# Mutating a nanobody against a MerR family regulator

The target is a MerR family transcriptional regulator from Bacteroidota, or possibly one domain of it: MQDLISQDECCVQYNIESSFIQALGEYGLLEITTVAETTYVHAEQLHELEKFIRLHYDLNINMEGIDAIAHLLSKVQNLQQKNNYLRRRLLVLGDDEDIV

The starting binder is a nanobody (VHH): QVQLQESGGGLVQAGGSLRLSCKASGITDGIDSITWYRQAPGKERELVALITGSGFTFTVDSVKGRFTISRDNVQNTVYLEMNNLKPEDTAVYYCNAERGFFGESYWGQGTQVTVSS

The two are predicted to dock like this:
Amino acid sequence: MQDLISQDECCVQYNIESSFIQALGEYGLLEITTVAETTYVHAEQLHELEKFIRLHYDLNINMEGIDAIAHLLSKVQNLQQKNNYLRRRLLVLGDDEDIV
Amino acid sequence: QVQLQESGGGLVQAGGSLRLSCKASGITDGIDSITWYRQAPGKERELVALITGSGFTFTVDSVKGRFTISRDNVQNTVYLEMNNLKPEDTAVYYCNAERGFFGESYWGQGTQVTVSS
């Protein structure tokens, strides 16, 4: 609730189109909340929004490309989590004295 | 690895001021955002203020006008200036850092702020 920032403020701050924020919401890349007919972005997602802005406005990547990149990043994060889990298991096994 | 160290907490009387620091160390290139949270005993951790990689700042309504967040990119340090402190601001204050395009997240251990009436 208290962590909401309006779409209009985001557009002014970043010099971007409201249609871009709306497209991010439609693709499920950004959580959008509507309160009393005003559209809001969660302040904690501003770092993600800034990444999407760089992809779109600085690198000229279209929405389909941004969606593909977001999917690949999710996959990398999942693989990193699995890797960290396996490494922790190996360290525990390697750090345990042979009980037997 | 990125490590975060909060400092500047303490005991202060209502109406007083404190400046919190969140200093990042380790591999610190690519820190995109720093967020301050606070947690009072028995309550959920709540957002207080944040500053993004582009320098955009946000503060929640309950502290707007009293707290100011700023960043020194050379020092990799973020400050939270807390003015006109109230007893309800009493909490452990944590900083959280987001790093790199993958959104890696790091937390400090927290610093206690106590505001006496």
């Amino acid at each position: 609730m208290q962590d909401l920032i309006s779409q209009d403020e985001c557009c002014v701050q970043y010099n971007i189109e409201s249609s871009f924020i709306q497209a991010l919401g439609e693709y499920g890349l950004l959580e959008i909340t509507t309160v009393a007919e005003t559209t809001y972005v969660h302040a904690e997602q501003l770092h993600e929004l800034e990444k999407f802005i760089r992809l779109h406005y600085d690198l000229n990547i279209n929405m389909e490309g941004i969606d593909a990149i977001a999917h690949l990043l999710s996959k990398v994060q999942n693989l990193q989590q699995k890797n960290n889990y396996l490494r922790r298991r190996l360290l525990v096994l390697g750090d345990d004295e042979d009980i037997v | 690895q990125v490590q975060l160290q909060e400092s500047g907490g303490g005991l202060v009387q209502a109406g007083g001021s404190l400046r919190l620091s969140c200093k990042a160390s380790g591999i610190t290139d690519g820190i995109d955002s720093i967020t301050w949270y606070r947690q009072a005993p028995g309550k959920e951790r709540e957002l207080v203020a944040l500053i993004t990689g582009s320098g955009f700042t946000f503060t929640v309504d309950s502290v707007k006008g009293r707290f100011t967040i700023s960043r020194d990119n050379v020092q990799n340090t973020v400050y939270l200036e807390m003015n006109n402190l109230k007893p309800e601001d009493t909490a452990v204050y944590y900083c959280n850092a987001e790093r790199g395009f993958f959104g890696e997240s790091y937390w400090g251990q927290g610093t206690q702020v106590t505001v006496s009436s």

The site is mostly helical, running through target Gln13 and Tyr14, the stretch from Ala43 to Leu55, and Leu73 and Gln77, with the N-terminal residues Gln2 to Ile5 alongside. The nanobody meets it with all three CDR loops and part of its framework. Numbering is sequential along each chain and follows no antibody scheme.

Every structure and binding effect described here is a computational prediction, never a measurement. Each candidate is made from, and compared with, the reference: the best design up to that point.

## F56L

Would F56L change how the starting nanobody binds?

Yes, it is predicted to bind far more weakly. Phe56 in CDR2 rests against target Ile5, Gln13, Tyr14 and Leu46, whereas the leucine candidate cannot be placed reliably. The broad ring may fill this largely hydrophobic patch better than a smaller, branched side chain.

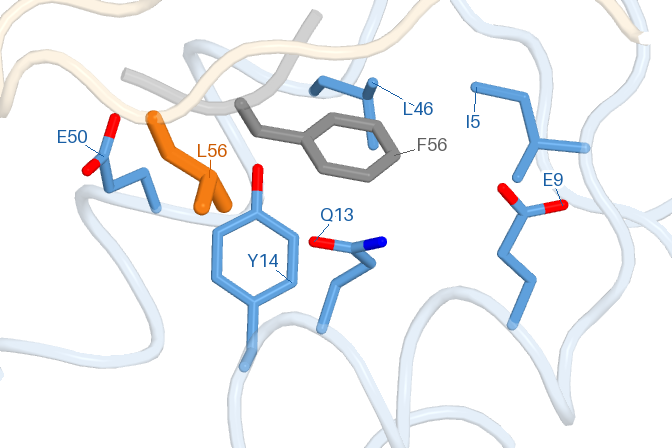
F56L is shown near target Ile5, Gln13, Tyr14 and Leu46, with the old side chain gray, the new one orange and target residues blue. Dashes in these pictures mark polar contacts in a single prediction; a bond that most other predictions lack is treated as absent in the text.

## F56L, E98I and F102V

What do F56L, E98I and F102V together do to complex formation?

They are predicted to favour it, and this candidate becomes the reference. Leu56 keeps target Gln13, Tyr14 and Leu46 but loses Ile5. In CDR3, Ile98 lies against target His47 as the glutamate did, without carrying a charge near the acidic Glu44 and Glu48. Val102 meets target Val76 and Gln77, replacing the phenylalanine's contact with Leu73 and backbone hydrogen bond to Gln77. Binder Gly100 loses its backbone bond to target Lys51. Since F56L fares badly alone, the gain probably comes from one or both CDR3 mutations.

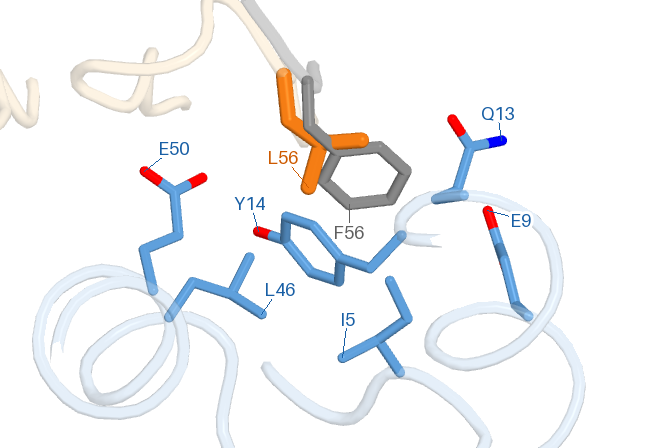
F56L is shown with target Ile5, Gln13, Tyr14 and Leu46.

## L50Y and S54R

Is the candidate with L50Y and S54R a stronger binder than the reference?

No, it is predicted to be much weaker, with no dependable model of the complex. In the reference's CDR2, Leu50 touches target Ala43, and Ser54 hydrogen-bonds to target Glu50 through both backbone and side chain. Tyrosine may crowd the first contact, and arginine may be repelled by target Arg54, but their effects cannot be separated.

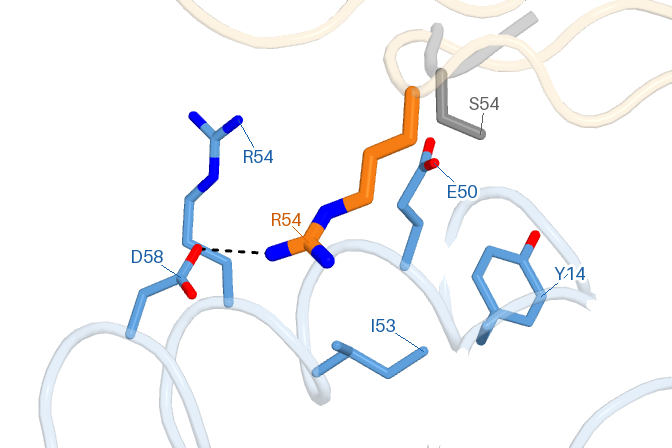
S54R is shown with target Tyr14, Glu50, Ile53, Arg54 and Asp58.

## L56M and G100R

Is it true that L56M with G100R would cost some binding?

True, binding is predicted to fall. Met56 reaches the same target residues as the leucine. In CDR3, Gly100 only grazes target Lys51, while Arg100 brings a positive charge close to target Arg54. Binder Phe101 also stops nestling against target Lys51 and Leu55. Repulsion and a disturbed loop are plausible causes.

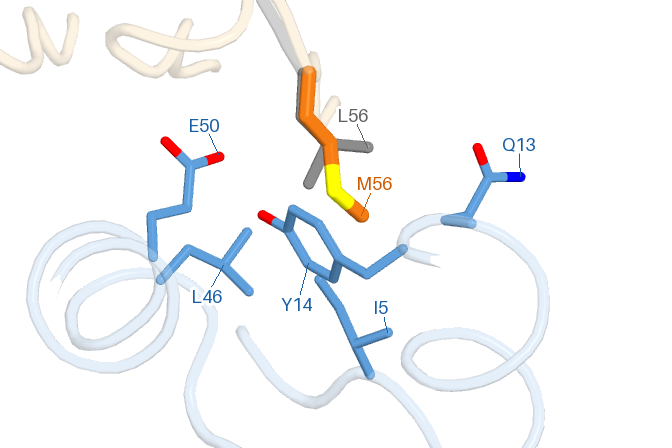
L56M is shown with target Ile5, Gln13, Tyr14 and Leu46.

## S33A, G53S and G103Y

Would S33A, G53S and G103Y leave the nanobody binding any differently?

Yes, more weakly, according to the prediction. Ala33 in CDR1 and Ser53 in CDR2 remain marginal to the interface. Tyr103 in CDR3 goes well beyond the glycine, leaning on target His47 and Glu48 and hydrogen-bonding to the latter. Binder Asp32 and Gly100 gain polar links to target Lys51, but binder Phe101 loses its backbone bond there, and binder Thr52 leaves target Leu46. The new contacts apparently do not repay those lost.

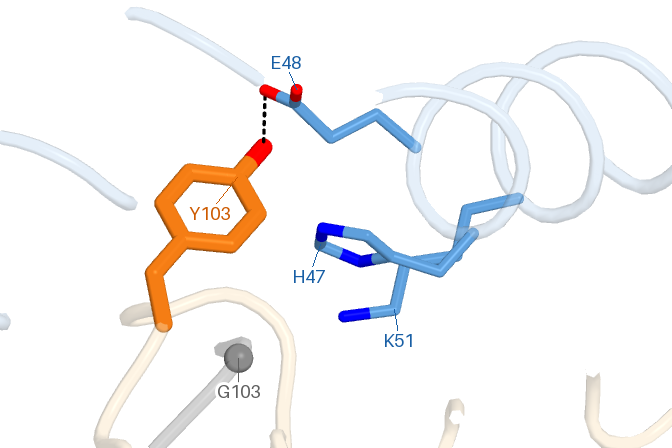
G103Y is shown with target His47, Glu48 and Lys51.

## G100L

How does G100L affect complex formation?

It is predicted to disfavour it strongly, and no trustworthy arrangement emerges. Gly100 hardly contacts target Lys51, and leucine carries no charge to be repelled. The loop may therefore need glycine's small size or backbone freedom.

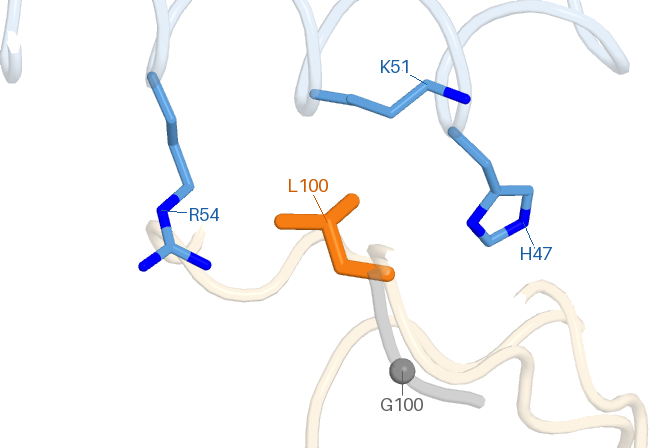
G100L is shown with target His47, Lys51 and Arg54.

## T52F

Does T52F make a stronger binder?

No, a far weaker one is predicted, and its position on the target is uncertain. Thr52 in CDR2 sits against target Leu46 and Glu50 and hydrogen-bonds to the glutamate. Phenylalanine has no hydroxyl for that bond and is probably too large for the space.

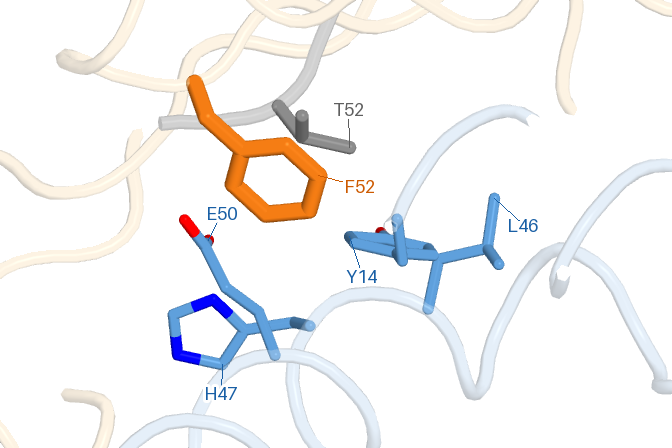
T52F is shown with target Tyr14, Leu46, His47 and Glu50.

## G103S

True or false: would G103S cost the nanobody some binding?

False, it is predicted to gain binding, and this becomes the reference. Gly103 only brushes target Lys51 and Gln77, whereas Ser103 hydrogen-bonds to target Glu48 and Lys51. Binder Val102 also gains a backbone bond to target Gln77. A small hydroxyl can both donate and accept hydrogen bonds, which seems to suit this oppositely charged pair.

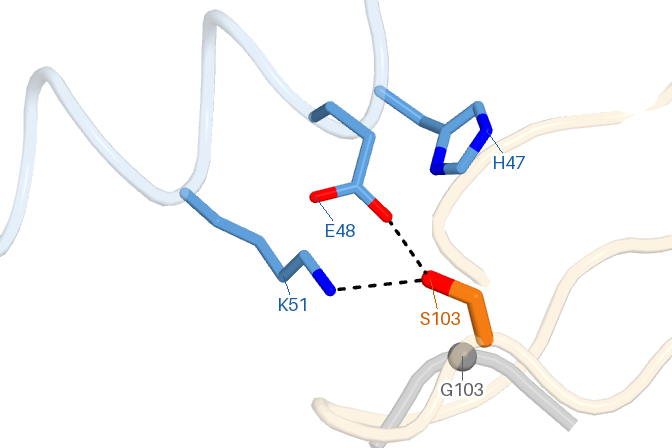
G103S is shown with target His47, Glu48 and Lys51.

## S33A and E104L

Would S33A with E104L make any difference to binding?

Yes, weaker binding is predicted. Before and after, binder position 33 only skims target His47, and position 104 in CDR3 only skims target Gln80. The contacts do not explain the loss.

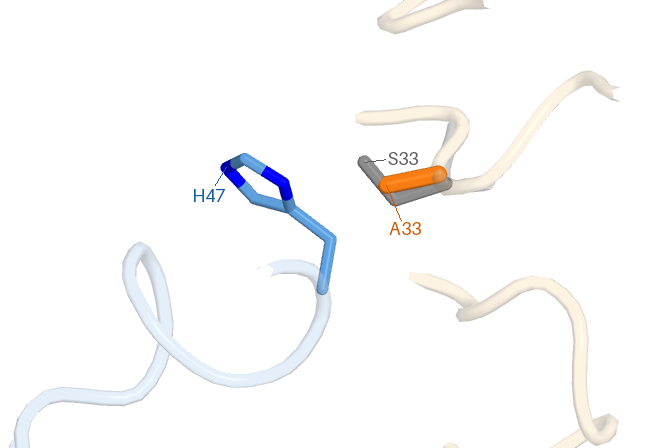
S33A is shown with target His47.

## F58H and F101L

What happens to complex formation with F58H and F101L?

It is predicted to be essentially unaffected, so the reference stays. Phe58 in CDR2 covers target Asp3, Leu4, Ile5 and Ala43. Histidine keeps Ile5 and Ala43 and adds a hydrogen bond to the backbone of Gln2. Leu101 retains the backbone bond to target Lys51 and the contact with Leu73, but no longer lies against Lys51 and Leu55. Framework Leu47 leaves target Asp3. The new bond may offset the reduced packing.

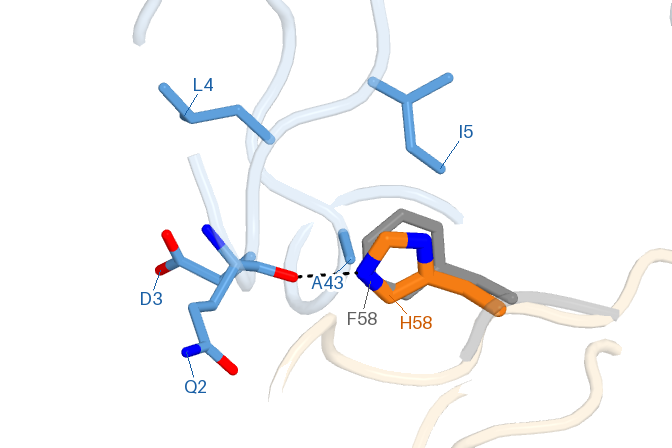
F58H is shown with target Gln2, Asp3, Leu4, Ile5 and Ala43.

## I98M

Is the I98M candidate a stronger binder?

No, it is predicted to be far weaker. Methionine still meets target His47, but framework Tyr37 and Leu47 lose their packing against target Glu44, and binder Phe58 leaves target Leu4. Gains elsewhere, including a salt bridge from binder Asp32 to target Lys51, do not compensate. The longer, flexible side chain may shift how the whole nanobody sits.

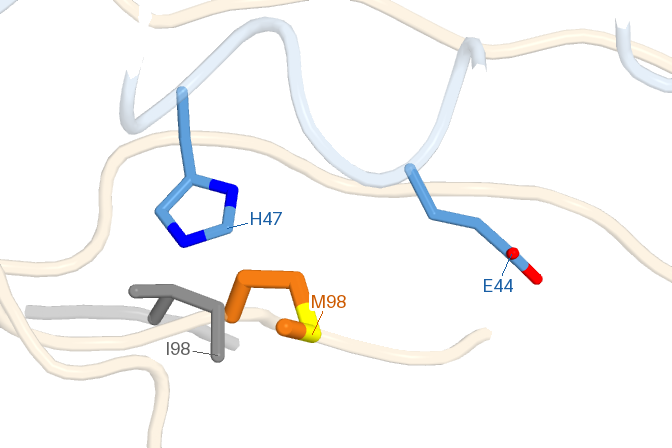
I98M is shown with target Glu44 and His47.

## F58R and V102S

Is it true that F58R and V102S would sacrifice binding?

True, the predicted loss is large. Arg58 forms a salt bridge with target Glu9 and keeps Ile5, but gives up Asp3, Leu4 and Ala43. Ser102 loses valine's contact with target Val76 and its backbone bond to Gln77. An exposed salt bridge is probably poor compensation for so much close packing.

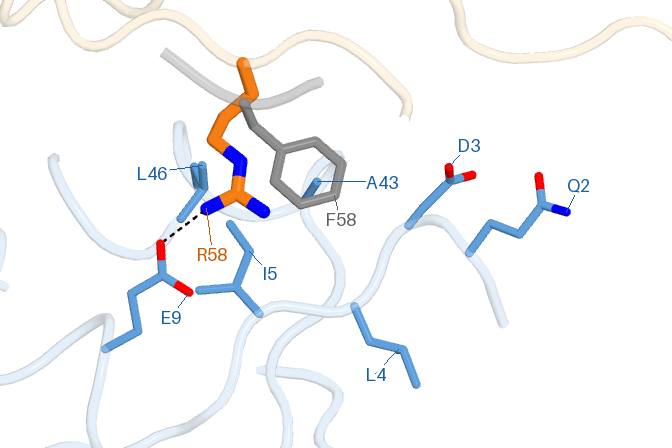
F58R is shown with target Asp3, Leu4, Ile5, Glu9 and Ala43.

## L50R and S103T

Would L50R with S103T bind any differently from the reference?

Yes, far more weakly in the prediction, which offers no credible binding geometry. Arginine puts length and charge where Leu50 meets target Ala43. Threonine keeps a hydroxyl, but its methyl could disturb Ser103's bonds to target Glu48 and Lys51. Either mutation could be responsible.

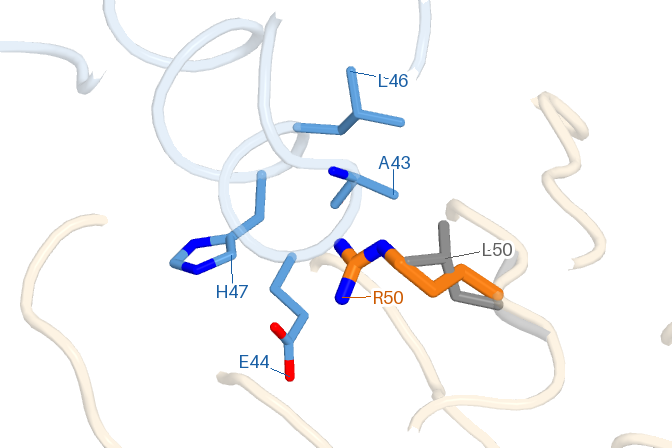
L50R, laid onto the earlier design's pose, is shown with target Ala43, Glu44, Leu46 and His47.

## G100Y

What is the effect of G100Y on complex formation?

It is predicted to be strongly disfavoured. Tyrosine trades glycine's faint contact with target Lys51 for an equally faint one with Arg54. Binder Phe58, Phe101 and Val102 lose interactions with target Leu4, Leu55 and Gln77 respectively, and binder Asp32 nears the like charge of target Glu50. As with arginine and leucine, a large side chain here appears to unsettle the interface.

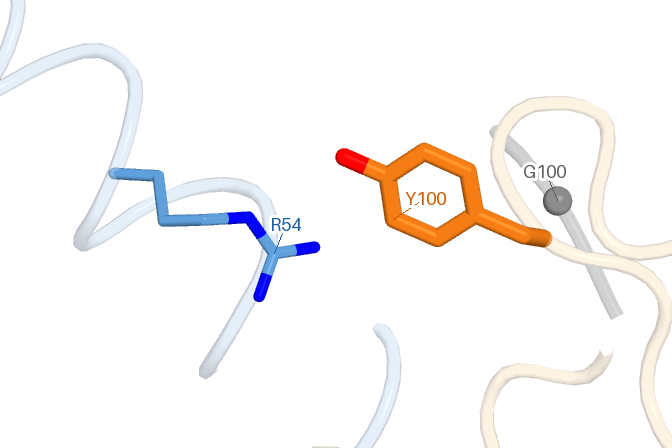
G100Y is shown with target Arg54.

## L50Y and S54N

Do L50Y and S54N give a stronger binder?

No, a much weaker one is predicted, with no reliable placement. Asparagine could in principle replace serine's hydrogen bonds to target Glu50. Both candidates carrying Tyr50 fare badly, which suggests crowding near target Ala43, although L50Y is never tested alone.

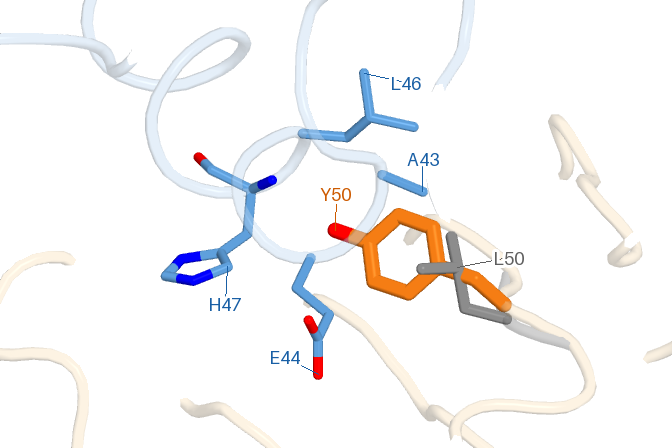
L50Y, laid onto the earlier design's pose, is shown with target Ala43, Glu44, Leu46 and His47.

## L50M and I98K

True or false: would L50M and I98K cost binding?

True, much of it is predicted to go. Met50 keeps target Ala43 and adds Leu46, while Lys98 still lies against target His47. Binder Ser103 gains a hydrogen bond to that histidine, and framework Leu47 loses target Asp3. These modest changes do not explain so large a loss, though lysine, like methionine, may fit position 98 less well than compact isoleucine.

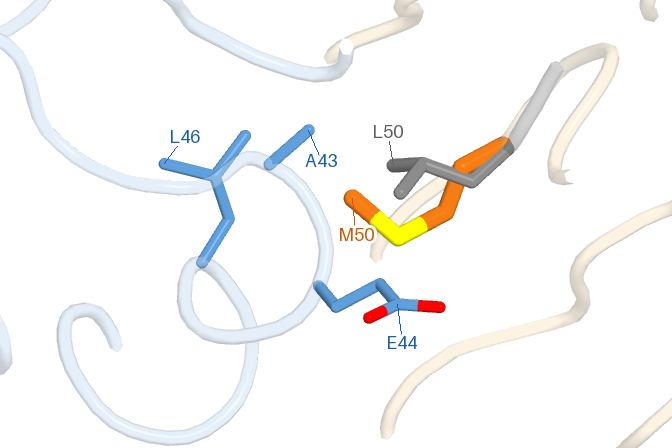
L50M is shown with target Ala43, Glu44 and Leu46.

## D32E and L56F

Would D32E together with L56F alter binding?

Yes, stronger binding is predicted, and this becomes the reference. Asp32 in CDR1 makes only glancing contacts, whereas the longer glutamate forms a salt bridge with target Arg54. The restored Phe56 adds target Ile5 and Leu46 to the leucine's Gln13 and Tyr14. Binder Phe101 also reaches target Ile69. Both mutations look helpful, but their shares are unknown.

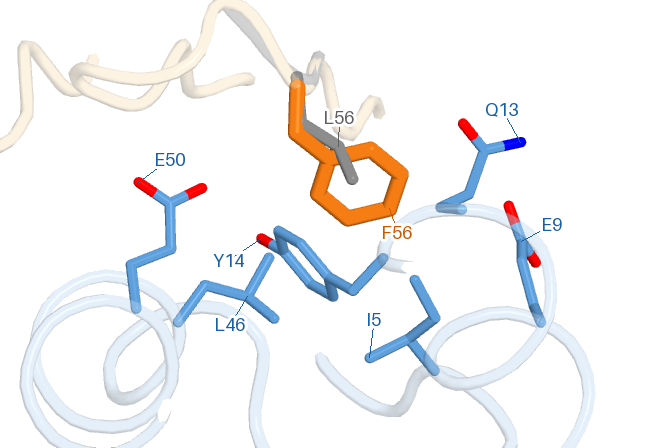
L56F is shown with target Ile5, Gln13, Tyr14 and Leu46.

## S54Y

How does complex formation respond to S54Y?

It is predicted to stay about the same, so the mutation is not kept. Tyrosine spreads over target Tyr14, Glu50 and Arg54 and keeps the backbone bond to Glu50, while its side chain bonds to that residue's backbone. Binder Phe101 loses target Ile69. There seems to be room for a ring, but no net benefit.

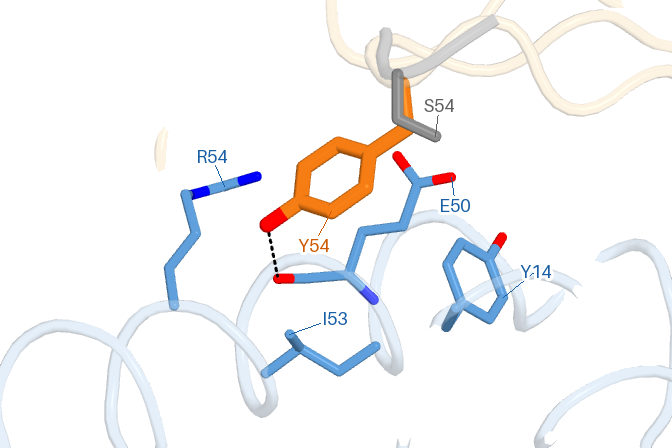
S54Y is shown with target Tyr14, Glu50, Ile53 and Arg54.

## G53S

Is the G53S candidate a stronger binder?

No, it is predicted to be equivalent, and the reference stands. Serine turns glycine's slight contact with target Glu50 into a hydrogen bond. Binder Thr52 and Ser54 already engage that glutamate, so another donor may add little.

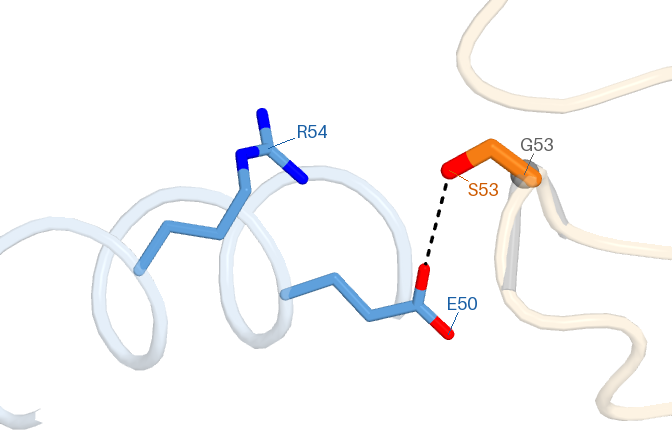
G53S is shown with target Glu50 and Arg54.

## The resulting nanobody

The best design overall carries D32E, E98I, F102V and G103S, with Phe56 restored. Its interface is modelled with confidence, and it is predicted to bind far better than the starting nanobody.

Its sequence is: QVQLQESGGGLVQAGGSLRLSCKASGITDGIESITWYRQAPGKERELVALITGSGFTFTVDSVKGRFTISRDNVQNTVYLEMNNLKPEDTAVYYCNAIRGFVSESYWGQGTQVTVSS

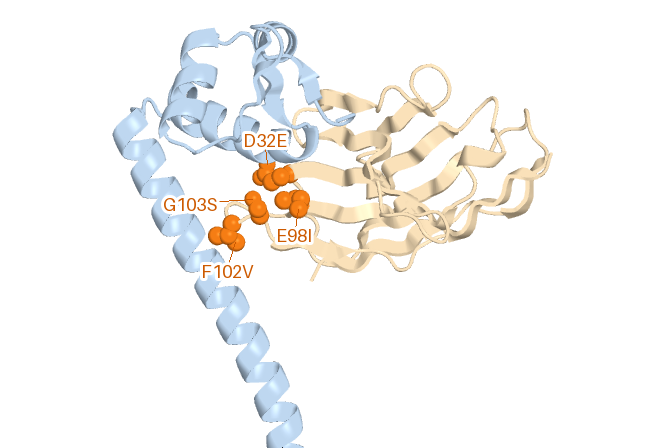
The whole final complex shows the target in pale blue and the binder in pale orange, with side chains that differ from the start as orange spheres.

## What this target wants

In CDR2, the predictions favour aromatic rings over the target's hydrophobic patches: Phe56 against Ile5, Tyr14 and Leu46, and Phe58 against Ile5 and Ala43. They favour keeping Leu50 at target Ala43 and a small hydroxyl side chain at binder position 52 for target Glu50. Binder positions 53 and 54 allow some variation. Framework Tyr37 and Leu47 support the interface at target Glu44.

In CDR3, they favour compact isoleucine at 98 against target His47, glycine at 100, a sizeable hydrophobic residue at 101 facing target Leu73, and valine at 102 against target Val76. Ser103, linking target Glu48 and Lys51, is the one gain traced to a single mutation. In CDR1, Glu32 has the reach to pair with target Arg54.

The predictions argue against bulk at binder positions 52 and 100, long flexible side chains at 98 and, less certainly, tyrosine or arginine at 50. Added hydrogen bonds and salt bridges offer little predicted benefit when they displace existing packing.